# Fitting a minibinder to the basic surface of uS7c

Small ribosomal subunit protein uS7c posed a problem of mixed chemistry: at this site, flexible, positively charged arginines and lysines lay among exposed aromatic and aliphatic groups. An 88-residue minibinder had to accommodate the charges while covering the nonpolar patches.

Target sequence: MSRKSIAEKQVAKPDPIYRNRLVNMLVNRILKNGKKSLAYRILYKAMKNIKQKTKKNPLFVLRQAVRKVTPNVTVKARRIDGSTYQVPLEIKSTQGKALAIRWLLGASRKRSGQNMAFKLSYELIDAARDNGIAIRKKEETHKMAEANRAFAHFR

Starting binder: MKVKYEIEISTESGSKSLILETPAEKDEKEVLKNFKKALKAGLKVYKKLRKKYPGEEVAMQIWRDSEDPEKNFSVDLGDEELEALAKQ

All structures and binding effects described here came from a predictive model, and none was measured. Each variant was built on the baseline, the best design up to that point. Substitutions always refer to the binder.

## The sheet facing target R21 and R63

The first variant combined E8N, I9T and Q88I. In the first strand, binder E8 had hydrogen-bonded to target N20 and formed a salt bridge with target R63, which binder I9 grazed. The binder's terminal Q88 had rested against target Y85. The combination was predicted to be damaging. No reliable pose emerged, possibly because an acid facing an arginine had been neutralized.

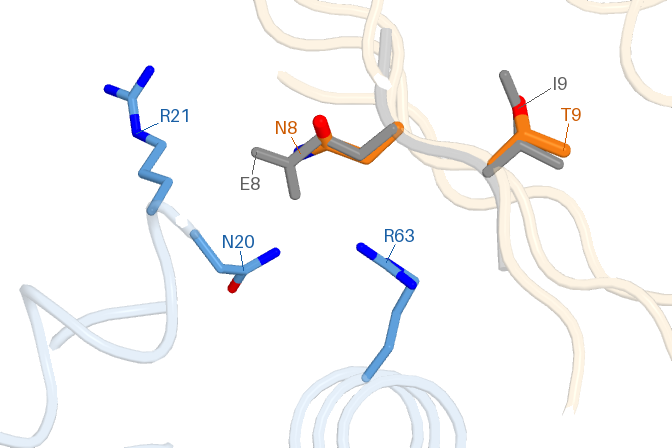
E8N and I9T are overlaid on the baseline pose near target N20, R21 and R63, with old side chains gray, new ones orange and target residues blue. The close-ups each come from a single predicted structure, whose polar contacts are dashed; only those that persist from model to model count as bonds in the text.

Q61D changed a third-strand glutamine that had hydrogen-bonded to target R63, and S74A a fourth-strand serine bonded to the backbone of target K92. The modelled interface improved greatly, and this became the baseline. Binder D61 formed a salt bridge with target R63, while A74 kept the backbone-to-backbone bond. Charge pairing was a plausible cause, although neither substitution was tested alone.

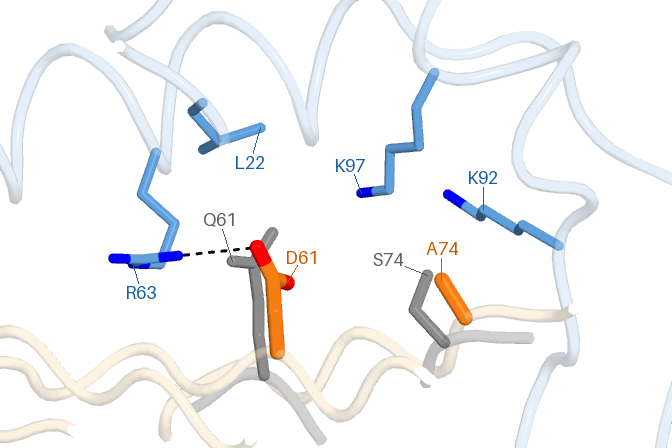
Q61D and S74A are shown with target L22, R63, K92 and K97.

Next came I19V, W63F and E81I. Binder I19 had lacked a steady partner, W63 had spread from the third strand across target R21, L22, M25, T94 and K97, and E81 in the binder's second helix had paired with target R67. By the model, this variant was far less likely to bind. V19 made no steady contact, the smaller ring lost target M25 and T94, and I81 traded its salt bridge for contact with target V87. No single loss could be blamed.

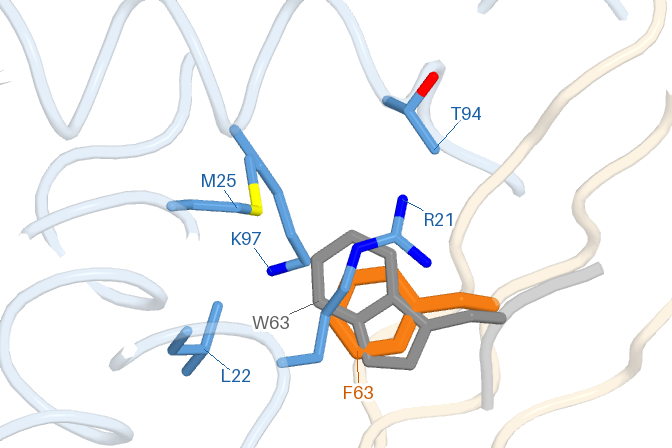
W63F is shown among target R21, L22, M25, T94 and K97.

D61E and D65K altered third-strand acids paired with target R63 and R21, respectively. The modelled interface deteriorated sharply, leaving no dependable pose. Lysine facing arginine suggested repulsion, though the longer acid at position 61 may also have fitted poorly.

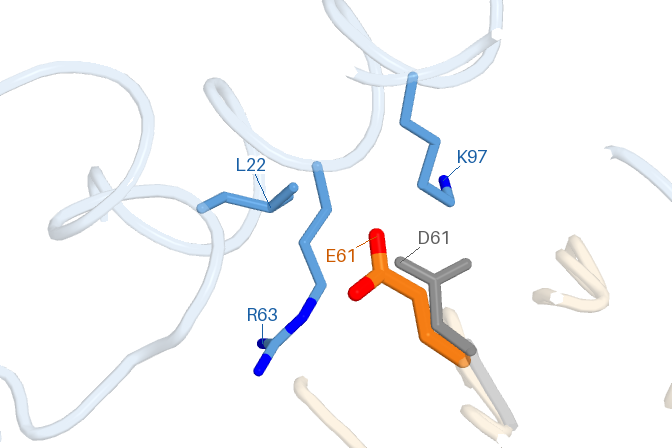
D61E is shown beside target L22, R63 and K97.

## The patches around target F60 and Y85

E57W replaced a loop glutamate lying against target F60, and L85M a second-helix leucine touching target Y85 and V87. Together they were predicted to be highly damaging. The binder could not be placed with confidence, so crowding by tryptophan remained a conjecture.

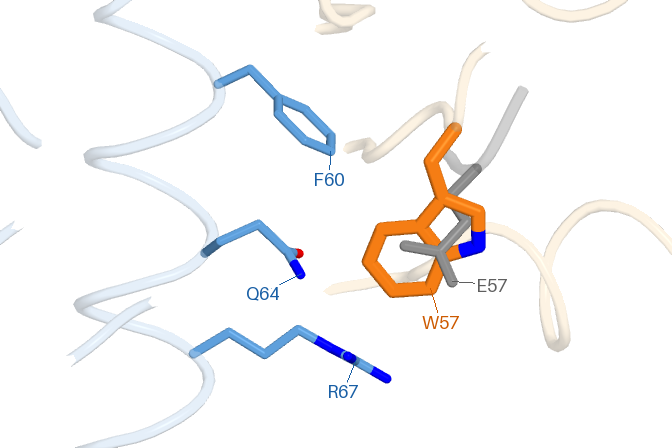
E57W is shown with target F60, Q64 and R67.

K16N was paired with Q88Y. Binder K16, in the second strand, had no persistent contact, whereas Q88 had touched target Y85 and hydrogen-bonded to the backbone of target Q86. Binding became less likely in the model. Neither new residue engaged the target, and the pose shifted, losing packing against target I80 and I91. The glutamine may have helped secure the binder's end.

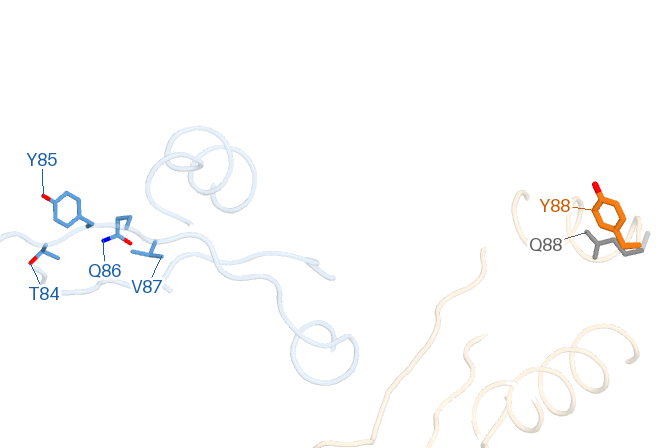
Q88Y is shown near target T84, Y85, Q86 and V87.

E12S and V75N followed. Binder loop residue E12 had lain against target K56 and F60, sharing a backbone hydrogen bond with target N57, while fourth-strand V75 had touched target I91. The predicted damage was large, and no trustworthy pose remained. A shorter loop side chain and a more polar strand residue could each have weakened packing.

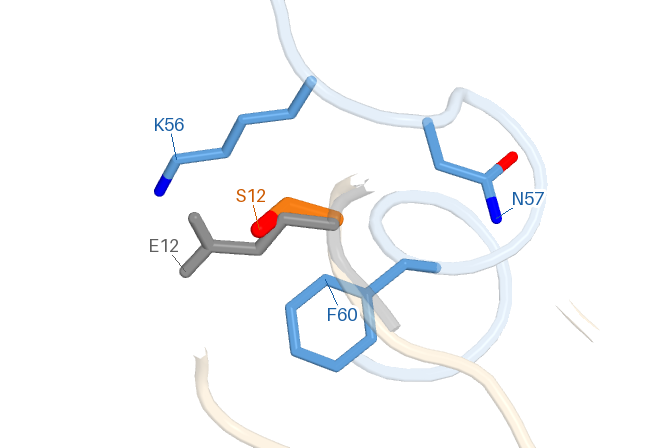
E12S is shown with target K56, N57 and F60.

Another variant joined E6D, E12N and D65K. Binder E6 and D65 had both formed salt bridges with target R21, and E12 had contacted target K56, N57 and F60. The model rated binding much less likely and settled on no clear pose. This second setback involving D65K was consistent with repulsion, without isolating it.

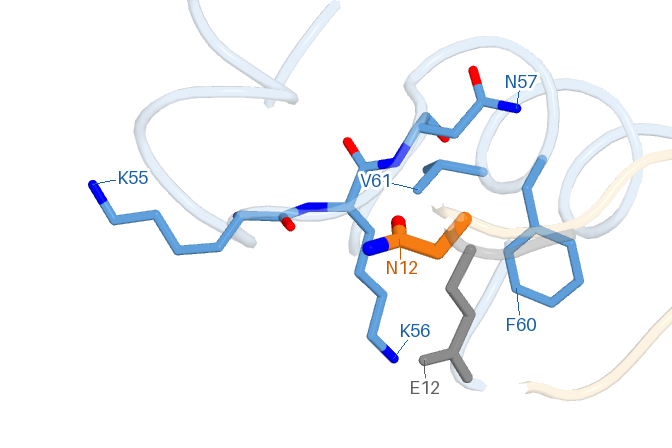
E12N is overlaid on the baseline pose near target K56, N57 and F60.

T11S, K16N and E57I were introduced together. The backbone of binder T11 had bonded to target N57, K16 had no steady partner, and E57 had leaned on target F60. The modelled interface deteriorated severely. With no reliable pose, contacts offered no explanation.

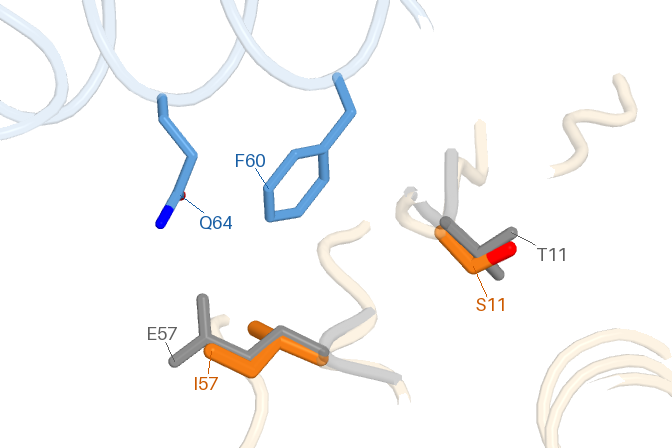
T11S and E57I are overlaid on the baseline pose with target F60 and Q64.

E12D shortened the acid beside target K56 and F60, while L43Y enlarged a first-helix residue that had brushed target Y85. This pair was predicted to be strongly damaging, and its placement was uncertain. Either reach mattered at position 12, or the tyrosine was hard to accommodate, or both.

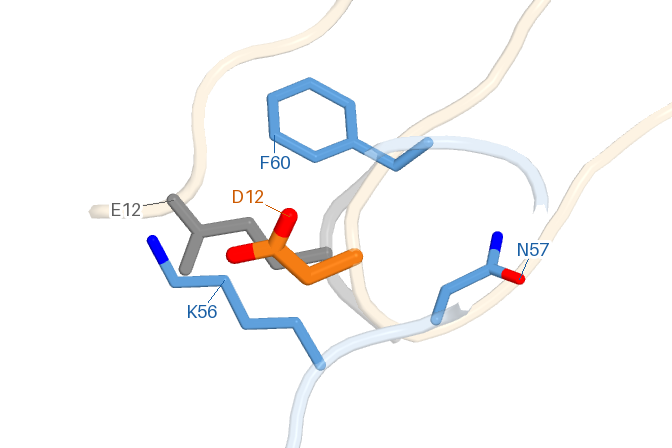
E12D is overlaid on the baseline pose beside target K56, N57 and F60.

## The binder's helices and neighbouring strands

L77N replaced a fourth-strand leucine touching target L89, and E81W removed the acid paired with target R67. By the model, the variant was less likely to bind. N77 only grazed target R67, W81 found no steady partner, and the shifted pose lost the bridge from binder E6 to target R21. Reduced nonpolar packing may have let the binder slide.

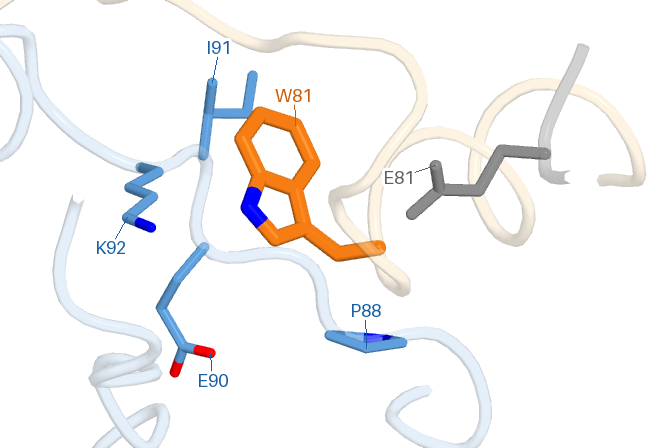
E81W is shown near target P88, E90, I91 and K92, with the baseline binder overlaid on the variant's pose.

A24P, in a loop, and N34D, in the first helix, changed residues without steady target contacts. The pair was predicted to be advantageous and was carried forward. Neither new residue engaged the target, and binder E28 lost its bridge to target R78. Contacts therefore did not explain the gain, though proline may have stiffened the loop.

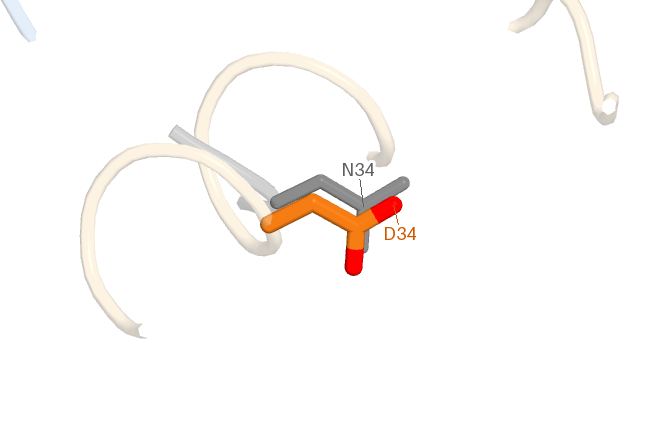
N34D is shown with no target residue close enough to draw.

E8D, W63F and E81K came next. Binder E8 had contacted target N20, R21 and R63, W63 had covered the patch around target L22, and E81 had engaged target R67 and V87. The modelled interface improved, and all three entered the baseline. D8 barely reached its neighbours and F63 kept only target R21, but K81 touched target V87 and hydrogen-bonded to the backbone of target P88. Binder E12 also gained a bridge to target K56. Lysine's flexible hydrogen-bond donor may have supplied what isoleucine and tryptophan had not. W63F had now accompanied both a gain and a loss, leaving its own effect unresolved.

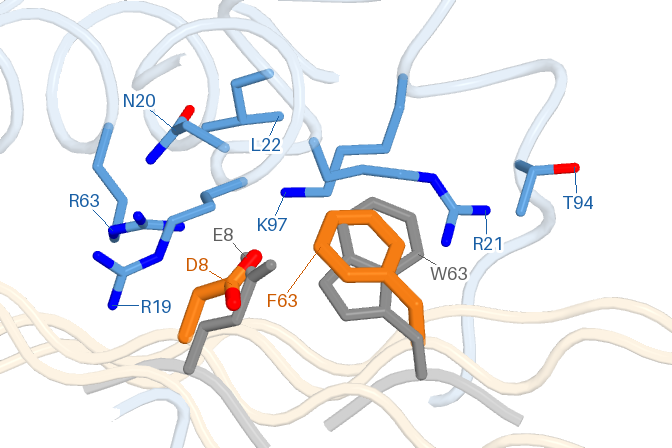
W63F and E8D are shown with target residues including N20, R21, L22, R63 and K97.

## The target's N-terminal strand and the flanking loops

L20F enlarged a second-strand leucine nestled against target K4 and I6, and E57N neutralized the acid beside target F60. Predicted binding became far less likely. Binder N57 still touched that ring, but F20 had no steady contact, suggesting that leucine fitted the target's strand better.

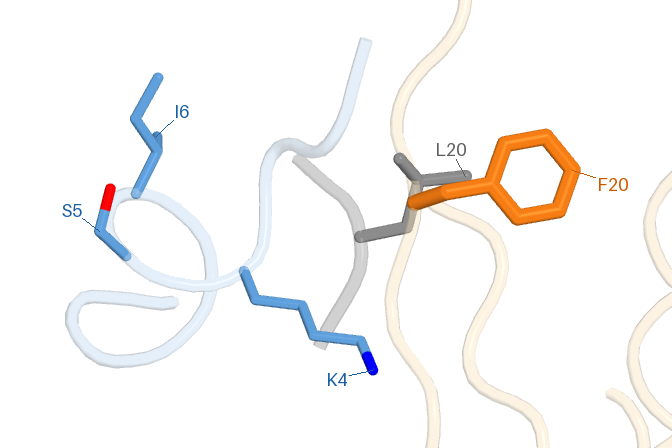
L20F is shown beside target K4, S5 and I6.

E12Y removed the acid now paired with target K56, while A41S changed a first-helix alanine that had skimmed target I6. The modelled interface deteriorated greatly. Y12 kept the packing and backbone bond but lacked the salt bridge, S41 made no steady contact, and the pose shifted. Every replacement of E12 had accompanied a large loss, hinting that both length and charge mattered, although none was tested alone.

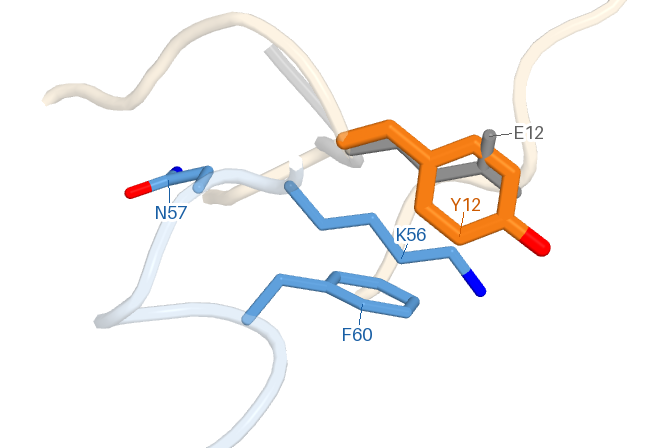
E12Y is shown with target K56, N57 and F60, with the baseline binder overlaid on the variant's pose.

F35L replaced a first-helix ring touching target I80 and L89, and E57D shortened the acid against target F60. The substitutions were predicted to be damaging. Binder D57 retained its contact, but L35 disengaged, and the shifted pose lost the backbone bond between binder A74 and target K92. Leucine was perhaps too small to span the nonpolar patch.

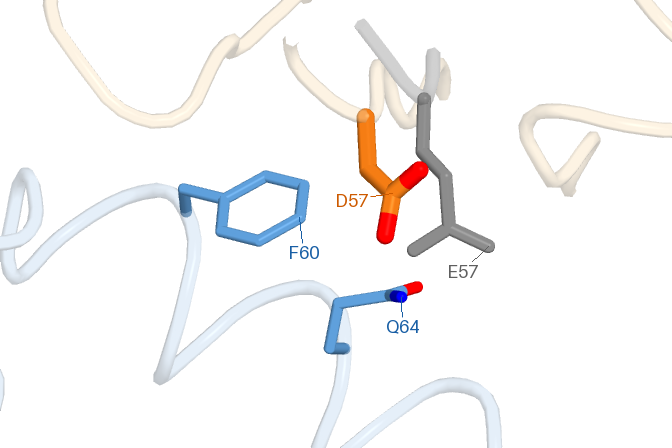
E57D is shown near target F60 and Q64.

## The whole interface

The best design carried E8D, A24P, N34D, Q61D, W63F, S74A and E81K. By the model, it was far more likely to bind than the starting design, and its interface was confidently predicted.

Final binder: MKVKYEIDISTESGSKSLILETPPEKDEKEVLKDFKKALKAGLKVYKKLRKKYPGEEVAMDIFRDSEDPEKNFAVDLGDEKLEALAKQ

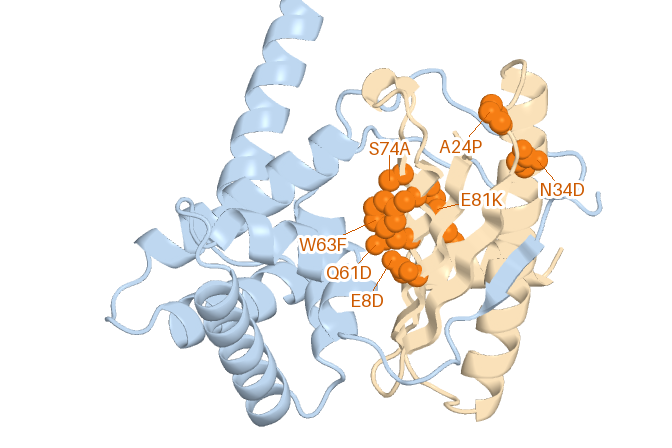
The final complex is shown with the target pale blue, the binder pale orange and side chains that differ from the start as orange spheres.

The predictions favored acids facing the target's basic residues: binder E6 and D65 at target R21, D61 at target R63 and K97, D76 at target K92 and K97, and E12 at target K56. Backbone hydrogen bonds aligned binder E12, I19, E21 and A74 with target N57, A7, S5 and K92, respectively.

For packing, they favored leucine at binder position 20, phenylalanine at 35, and nonpolar residues at 73, 75 and 85 against the target's Y85 to I91 stretch. Glutamate at 57 lay against target F60, while lysine at 81 and glutamine at 88 offered hydrogen bonds to the target's backbone.

Because substitutions always came in groups, these preferences remained inferences. Within that limit, the predictions argued against reversing the charge at binder position 65, replacing E12, E57 or Q88, enlarging L20, shrinking F35, or making V75 or L77 polar.